Scientist: The target is an S1 motif domain-containing protein from Spiroplasma.

Target sequence: MGTIVNITITKIVDFGAFCDAEIDGKIYKGLIHISEIADAYVTNVADYVTVGQQMDGYVISVDESKDQAKLSLKRVSQ

Starting antibody Fv, numbered sequentially along each chain (H: heavy, L: light, target residues unprefixed): VH: QITLKESGPTLVKPTQTLTLTCTVSGFSLTEYGVHWIRQPPGKALEWLGVIMMDGSAHYNAAFMSRLTITKDNSKNQVVLTMNNMDPVDTATYYCARGEFYSFALDYWGQGTLVTVSS VL: DIQMTQSPSSLSASVGDRVTITCKASQDVDILLAWYQQKPGKAPKLLIYDASKRFTGVPDRFSGSGYGTDFTFTISSLQPEDIATYFCQQSVRLPFTFGQGTKLEIK

Predicted starting complex, target first:
């Protein structure tokens, strides 16, 4: 939580992008919500990320019971 | 306890504007989107739109010329406004919470029947 | 828009029967498919999300499977309280769309 981790984009949907996130040696199913992609109004997620792309993601929160994580791209540089 | 409840008029005349309020409890509007869905009597559910946690709204293109969804996070309220009502818009209107990861509609209000007639 | 087509549109079964309902999407929806139960005069209730995962408090007799365009919802042993209409719904692309419903009755 509050850390920057390596993520790999796995699927793009209208409200965001799913990813695999490696957090402390464990893989979580992550979601980057469309509102967390850029500091701009994002109309198309695919303009910013591509399936298979590896990049840095900021960890907003983690749900350990379901191995899920909320990620941000825009907060990486903040 | 997560709840949603729709309120507003149950009878609207053609050409008038419908305003419905969804009051939520047990979760924050800054963490979950709230969707509006309607169901004409005896017919399939029809998704109208969503207001997301960041305040951005997204609409079904079929309705976007006359549909507005807004919210007030501090009042736990989401407001649907639908202009130029017609008798074909007669339906039960629901608000529902969108689950963050699956986008499934995990909690629904009880719905409110809105009848559009002279 | 992604069209969701359910089969059958209605069906009648006896208590204890295994019931199967299918849902076909006009485009790939991966696993982002949910199943809802709606009893007369009531709001829908979420039963299954992510194609196969039971929502909190949903009895084990309800299950789902499928990927892509073809999905199946099953009630392993029909109970009297399962009389309802069942709907599938995709959440990959806006607008979110629902199947037309399957009305389930007890013989």
């Amino acid at each position: 939580m509050g850390t920057i981790v390596n993520i790999t984009i796995t699927k793009i949907v209208d409200f965001g992008a799913f990813c695999d996130a490696e957090i402390d040696g464990k893989i979580y199913k992550g979601l980057i919500h469309i509102s967390e992609i850029a500091d701009a109004y994002v109309t198309n997620v695919a303009d910013y990320v591509t399936v298979g792309q590896q990049m840095d993601g900021y960890v907003i929160s983690v749900d350990e019971s379901k191995d899920q994580a909320k990620l941000s791209l825009k907060r990486v540089s903040q | 306890q997560i709840t949603l409840k729709e309120s507003g008029p149950t009878l609207v005349k053609p050409t008038q504007t419908l305003t419905l309020t969804c009051t939520v409890s047990g979760f924050s509007l800054t963490e979950y989107g709230v969707h509006w869905i309607r169901q004409p009597p005896g017919k399939a559910l029809e998704w109208l739109g969503v207001i997301m946690m960041d305040g951005s709204a997204h609409y079904n293109a079929a309705f976007m010329s006359r549909l507005t969804i807004t919210k007030d996070n501090s009042k736990n309220q989401v407001v649907l406004t639908m202009n130029n009502m017609d008798p074909v818009d007669t339906a039960t209107y629901y608000c529902a919470r969108g689950e963050f990861y699956s986008f499934a509609l995990d909690y629904w209000g009880q719905g409110t029947l809105v009848t559009v007639s002279s | 828009d992604i069209q969701m087509t359910q089969s059958p549109s209605s069906l009648s079964a006896s208590v204890g029967d295994r019931v199967t309902i299918t849902c076909k999407a006009s485009q790939d929806v991966d696993i982002l498919l949910a199943w809802y139960q709606q009893k007369p005069g009531k709001a829908p209730k979420l039963l299954i999300y992510d194609a196969s995962k039971r929502f909190t408090g949903v009895p084990d007799r309800f299950s789902g499977s499928g990927y892509g365009t073809d999905f199946t919802f099953t009630i392993s042993s029909l109970q009297p309280e399962d009389i309802a209409t069942y709907f599938c719904q995709q959440s990959v692309r806006l607008p979110f769309t629902f199947g037309q419903g399957t009305k389930l009755e007890i013989k």

Colleague: All the structures and binding effects here are computed, not measured.

Scientist: The first variant changes H:phenylalanine 100 to tyrosine and H:tyrosine 101 to phenylalanine, both in CDR-H3. What happens?

Colleague: At the start, H:Phe100 rests against the target's Leu31, His33 and Lys70. H:Tyr101 touches Leu31, Gln68, Ala69 and Lys70, and hydrogen-bonds to the Lys70 backbone. The variant is predicted to bind much more tightly and becomes the template. Both rings keep their neighbours, although the bond to Lys70 goes. Elsewhere, H:Trp47 meets Phe15, while H:His58 and the H:Ala57 backbone hydrogen-bond to Tyr41. Moving the hydroxyl may let the antibody settle better, but neither mutation can be credited alone.

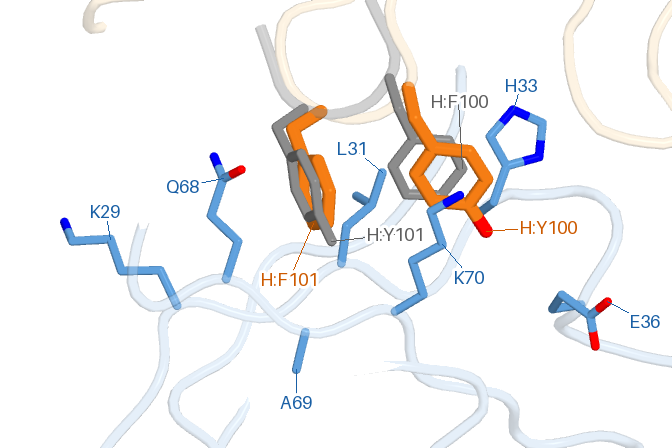
H:Phenylalanine 100 to tyrosine and H:tyrosine 101 to phenylalanine near Leu31, His33 and Lys70, with old side chains gray, new ones orange and target residues blue. Throughout, dashed lines are the polar contacts of just the one model drawn; a bond that most other predictions lack is treated as absent in the text.

Scientist: What about L:valine 92 to phenylalanine with L:leucine 94 to phenylalanine, in CDR-L3?

Colleague: Both original residues hydrogen-bond to Asp14 through their backbones, and L:Leu94 also lies against Asp14 and Phe15. This variant ranks about level, so the template stays. The backbone bonds survive, and L:Phe92 adds Lys11 and Val13. However, Phe15 loses contact with L:Phe94, H:Trp47, H:Val50 and H:Met52, so gains and losses may cancel.

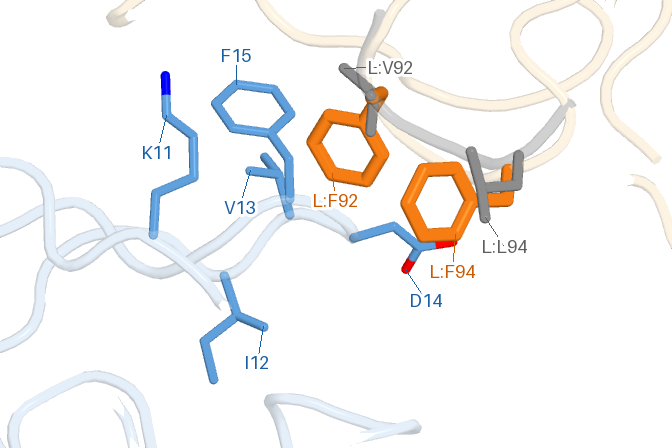
L:Valine 92 and L:leucine 94, each to phenylalanine, beside Lys11, Val13, Asp14 and Phe15.

Scientist: And H:phenylalanine 103 to leucine in CDR-H3, with L:phenylalanine 96 to arginine in CDR-L3?

Colleague: H:Phe103 covers a hydrophobic patch of Val13, Phe15, Phe18 and Leu31, and L:Phe96 touches Phe15. The pair is predicted to diminish binding sharply. Leucine reaches only Phe18, while arginine stays against Phe15. Reduced coverage and a charge beside a nonpolar ring could both hurt, despite a new salt bridge from L:Asp50 to Lys29.

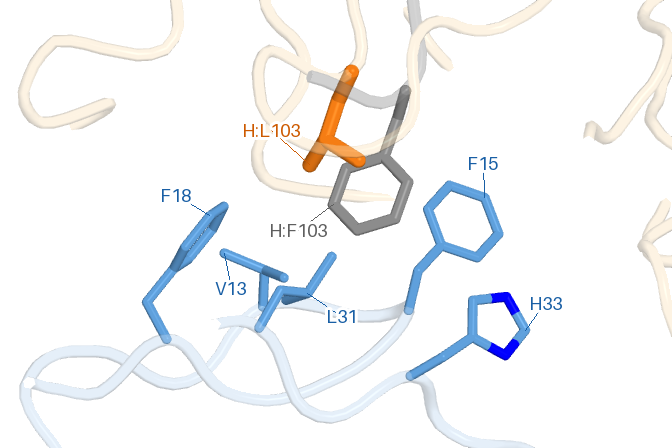
H:Phenylalanine 103 to leucine among Val13, Phe15, Phe18 and Leu31.

Scientist: Suppose H:phenylalanine 103 to leucine comes with L:tyrosine 49 to tryptophan instead.

Colleague: H:Phe103 covers that same patch, whereas L:Tyr49, in the framework, only grazes Lys66. The variant ranks far lower. Leucine now touches just Phe15, and tryptophan finds no lasting partner. Leucine is common to both setbacks, which suggests it replaces the ring poorly, though it never appears alone.

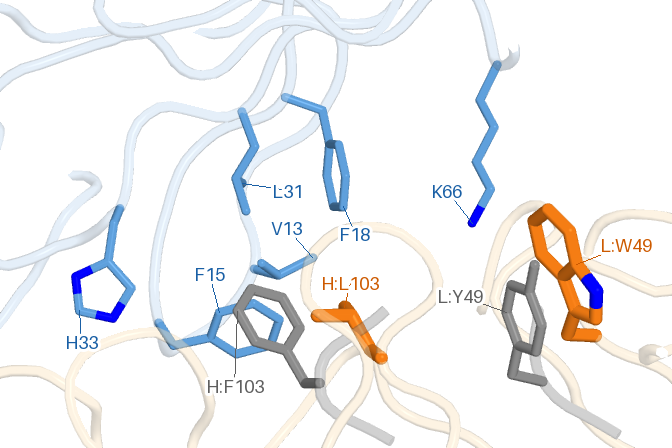
H:Phenylalanine 103 to leucine and L:tyrosine 49 to tryptophan, with Phe15, Phe18 and Lys66.

Scientist: How does H:methionine 52 to valine, in CDR-H2, fare with H:phenylalanine 103 to isoleucine?

Colleague: H:Met52 contacts Phe15 and His33, adjoining the patch under H:Phe103. This variant is predicted to bind more weakly. Valine keeps only His33, isoleucine keeps only Phe15, and H:Trp47, H:Val50 and H:His58 all leave Phe15. The smaller side chains probably give up packing without adding a polar bond in return.

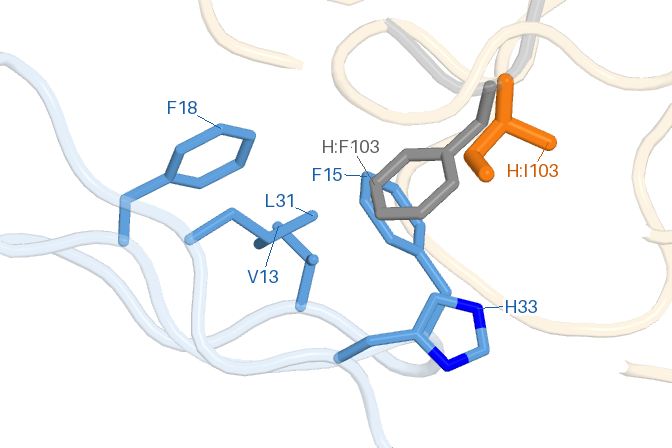
H:Phenylalanine 103 to isoleucine near Val13, Phe15, Phe18 and Leu31.

Scientist: What does L:aspartate 28 to tyrosine do in CDR-L1?

Colleague: L:Asp28 has no persistent contact with the target. The mutation ranks lower than the template. Tyrosine makes no stable contact either, so the contacts don't explain the drop.

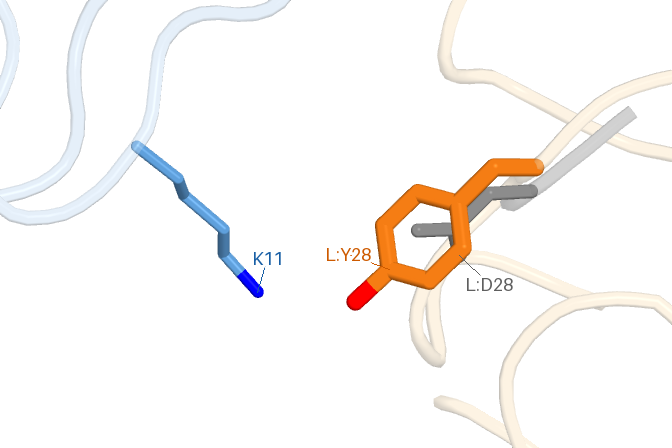
L:Aspartate 28 to tyrosine, shown with Lys11.

Scientist: Next is H:methionine 52 to isoleucine by itself, replacing the side chain that touches Phe15 and His33.

Colleague: That is predicted to boost binding, and it is carried into the template. Isoleucine holds His33 and trades Phe15 for Ser35, while H:Trp47 also loses Phe15. A branched, less flexible side chain may fit here with less cost in ordering, provided it is long enough to reach Ser35.

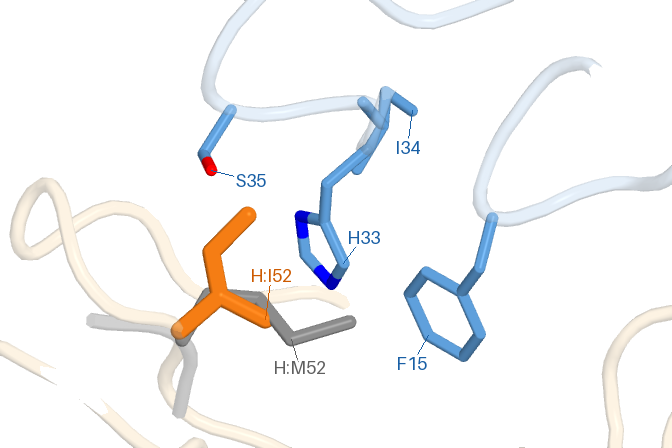
H:Methionine 52 to isoleucine beside Phe15, His33 and Ser35.

Scientist: And next door, H:methionine 53 to threonine?

Colleague: H:Met53 leans on His33. With threonine, the antibody is predicted to bind more weakly. A hydrogen bond to Ser35 appears, but the His33 contact disappears. Forming that bond means displacing water from both partners, so it may not repay the lost packing.

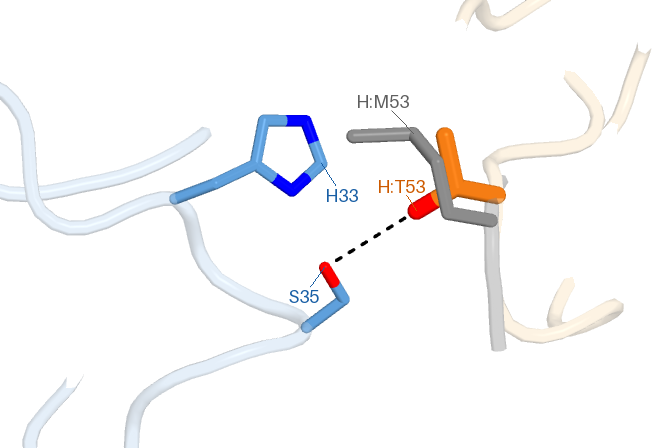
H:Methionine 53 to threonine near His33 and Ser35.

Scientist: What about H:methionine 53 to isoleucine together with H:phenylalanine 101 to isoleucine?

Colleague: The methionine touches His33, and the ring sits against Leu31, Gln68, Ala69 and Lys70. The combination ranks far lower. H:Ile53 contacts Ser35 in place of His33, and H:Ile101 no longer reaches Ala69. Both remain hydrophobic, so length and shape seem to matter, though their shares can't be separated.

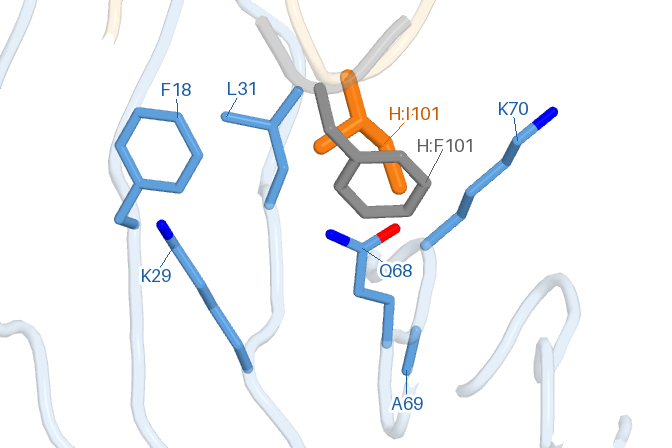
H:Phenylalanine 101 to isoleucine among Leu31, Gln68, Ala69 and Lys70.

Scientist: Back in CDR-L3, how does L:arginine 93 to histidine compare?

Colleague: L:Arg93 lies against Asp14. Predicted binding is essentially unchanged, and the template keeps arginine. Histidine preserves the contact and adds a hydrogen bond to Asp14, which perhaps does little more than replace a bond to water.

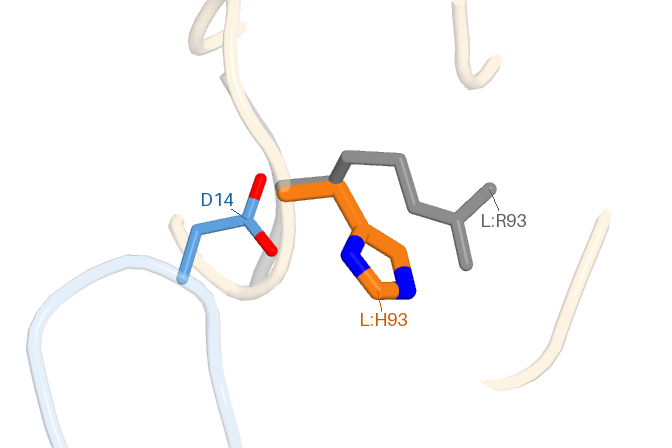
L:Arginine 93 to histidine beside Asp14.

Scientist: Now take H:isoleucine 52 to serine and H:histidine 58 to leucine, both in CDR-H2.

Colleague: In the template, H:Ile52 meets His33 and Ser35, and H:His58 meets Phe15 and Tyr41. These mutations are predicted to diminish binding. Serine only brushes the old partners, whereas leucine retains its own and adds Ile34. Lost bulk at H:Ser52 is a plausible cause, but removing the histidine may contribute.

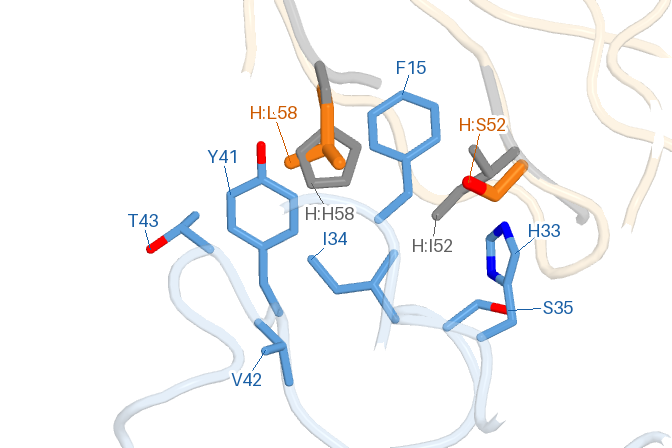
H:Isoleucine 52 to serine and H:histidine 58 to leucine, with Phe15, His33, Ile34, Ser35 and Tyr41.

Scientist: In the same loop, what comes of H:valine 50 to tyrosine?

Colleague: H:Val50 sits against Phe15. The tyrosine variant ranks lower. Its ring merely skims Asp14, Phe15 and Ile34. Although L:Leu32 gains Phe15, H:His58 loses it, and H:Phe103 loses Val13 and Phe18. The larger side chain probably disturbs its neighbours' fit.

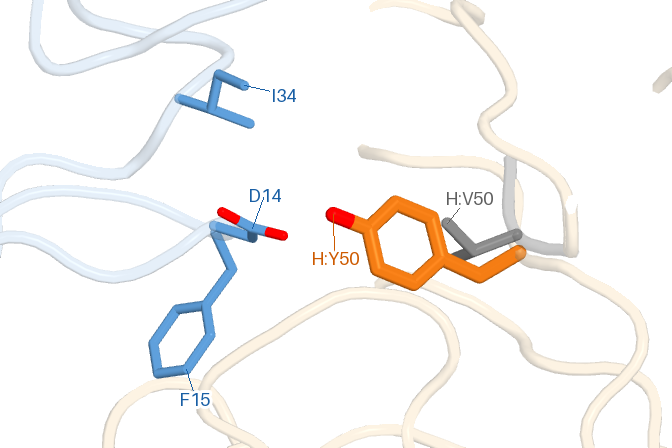
H:Valine 50 to tyrosine near Asp14, Phe15 and Ile34.

Scientist: And H:tyrosine 100 to leucine with L:leucine 94 to aspartate?

Colleague: H:Tyr100 spans Leu31, His33 and Lys70, while L:Leu94 touches Asp14 and Phe15. This pair is predicted to bind much more weakly. H:Leu100 retains only Lys70, and L:Asp94 retains only the backbone bond to Asp14. Losing the broad ring could be costly, as could placing a negative charge next to the target's aspartate.

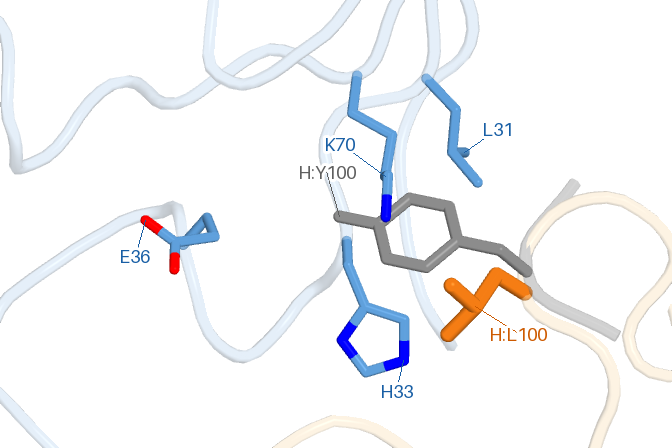
H:Tyrosine 100 to leucine beside Leu31, His33 and Lys70.

Scientist: What happens with H:serine 56 to glycine, in CDR-H2?

Colleague: H:Ser56 rests on Tyr41. The ranking hardly moves, so serine stays. Glycine makes only a glancing contact with Tyr41, suggesting that this small side chain contributes little.

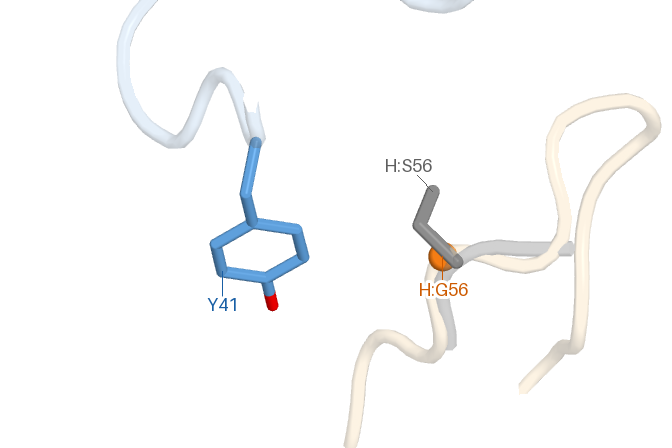
H:Serine 56 to glycine next to Tyr41.

Scientist: How about H:phenylalanine 101 to glutamine plus L:leucine 94 to histidine?

Colleague: H:Phe101 contacts Leu31 and the stretch from Gln68 to Lys70, and L:Leu94 contacts Asp14 and Phe15. The mutations are predicted to diminish binding greatly. Glutamine keeps Leu31 and Gln68 and hydrogen-bonds to the Ala69 backbone, but gives up packing against Ala69 and Lys70. Histidine preserves leucine's contacts, which points toward the missing phenyl ring without clearing histidine.

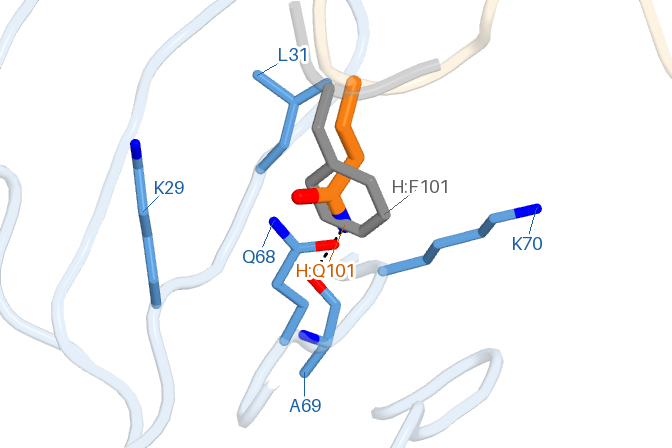
H:Phenylalanine 101 to glutamine near Leu31, Gln68, Ala69 and Lys70.

Scientist: What about H:phenylalanine 103 to glutamate with L:leucine 94 to phenylalanine?

Colleague: H:Phe103 covers Val13, Phe15, Phe18 and Leu31, and L:Leu94 touches Asp14 and Phe15. The variant is predicted to bind more tightly and becomes the template. Glutamate lies along Phe15 and hydrogen-bonds to His33. L:Phe94 keeps the packing and backbone bond with Asp14. Phe15 gains L:Leu32 but is no longer touched by L:Phe94, H:Val50 or H:His58. The His33 bond, which leucine and isoleucine side chains cannot make, may compensate for the lost ring. Still, neither mutation is isolated.

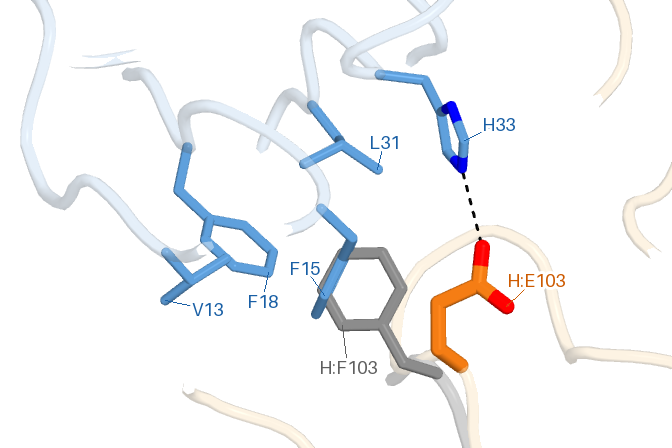
H:Phenylalanine 103 to glutamate among Phe15, Phe18, Leu31 and His33.

Scientist: From there, what do H:glutamate 103 to isoleucine and L:phenylalanine 94 to arginine do?

Colleague: The glutamate engages Phe15 and His33, and the phenylalanine engages Asp14. Their replacement ranks far lower. Isoleucine keeps Phe15 but loses the His33 bond. Arginine retains the Asp14 contacts, adding a salt bridge there and a hydrogen bond to the Thr43 backbone. Those gains apparently fail to offset losing the His33 bond, the cost of confining arginine, or both.

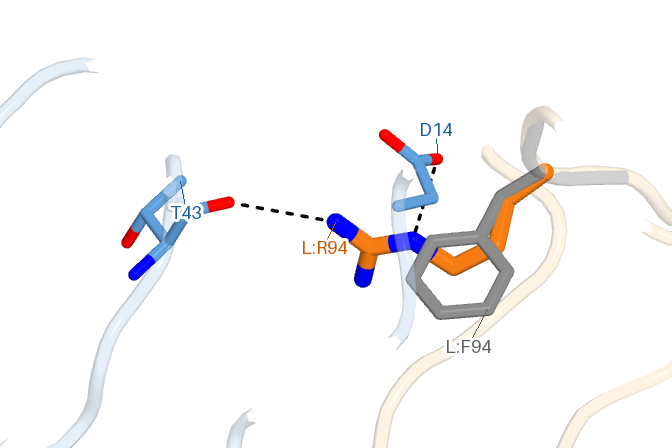
L:Phenylalanine 94 to arginine with Asp14 and Thr43.

Scientist: And H:aspartate 54 to histidine, in CDR-H2, with L:valine 92 to glutamate?

Colleague: H:Asp54 touches Ser35. In this template, L:Val92 touches Val13 and shares a backbone hydrogen bond with Asp14. The variant is predicted to bind more weakly. Histidine stays on Ser35, and glutamate keeps the backbone bond but exchanges Val13 for a salt bridge to Lys11. Elsewhere, H:Met53 gains Ser35 and H:His58 loses Tyr41. The salt bridge may be worth less than the lost packing.

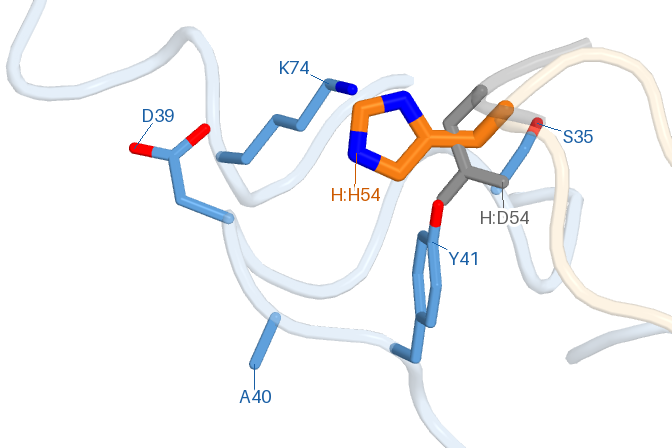
H:Aspartate 54 to histidine near Ser35, Tyr41 and Lys74.

Scientist: Which design is best overall?

Colleague: It is the template carrying H:Ile52, H:Tyr100, H:Phe101, H:Glu103 and L:Phe94. It ranks far higher than the start, and its interface is predicted with confidence.

Its sequence: VH: QITLKESGPTLVKPTQTLTLTCTVSGFSLTEYGVHWIRQPPGKALEWLGVIIMDGSAHYNAAFMSRLTITKDNSKNQVVLTMNNMDPVDTATYYCARGEYFSEALDYWGQGTLVTVSS VL: DIQMTQSPSSLSASVGDRVTITCKASQDVDILLAWYQQKPGKAPKLLIYDASKRFTGVPDRFSGSGYGTDFTFTISSLQPEDIATYFCQQSVRFPFTFGQGTKLEIK

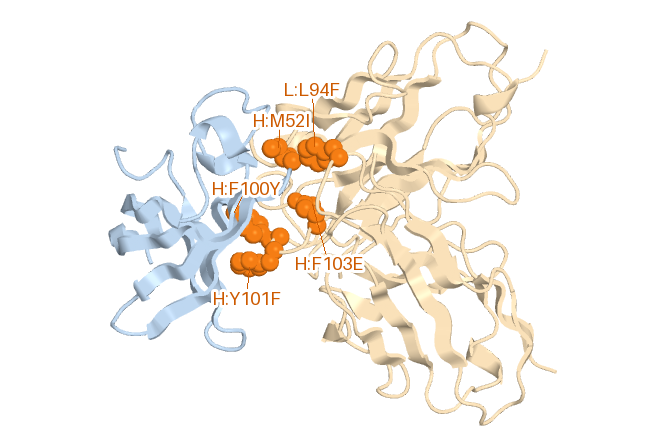
The final complex, with the target pale blue, the antibody pale orange and side chains that differ from the start as orange spheres.

Scientist: So what does this target want from a binder?

Colleague: The predictions favor aromatic rings over Leu31 and Lys70, with H:Tyr100 reaching His33 and H:Phe101 reaching Gln68 and Ala69. At heavy position 103, they favor either phenylalanine covering the hydrophobic patch or, better in combination with L:Phe94, glutamate bonding to His33. In CDR-H2, they prefer hydrophobic H:Ile52 and H:Met53 against His33 and a compact H:Val50, while the H:Ala57 backbone and H:His58 hold Tyr41. In the light chain, the backbones of L:Val92 and L:Phe94 bond to Asp14, nonpolar L:Leu32 and L:Phe96 cover Phe15, and L:Asp30 pairs with Lys11.

They disfavor H:Tyr50, H:Thr53 and L:Tyr28 individually. Paired mutations argue, less directly, against aliphatic residues at heavy positions 100, 101 and 103, against H:Gln101 and H:Ser52, and against charges at light positions 92, 94 and 96. An extra hydrogen bond or salt bridge is no guarantee of tighter predicted binding, especially when it costs packing.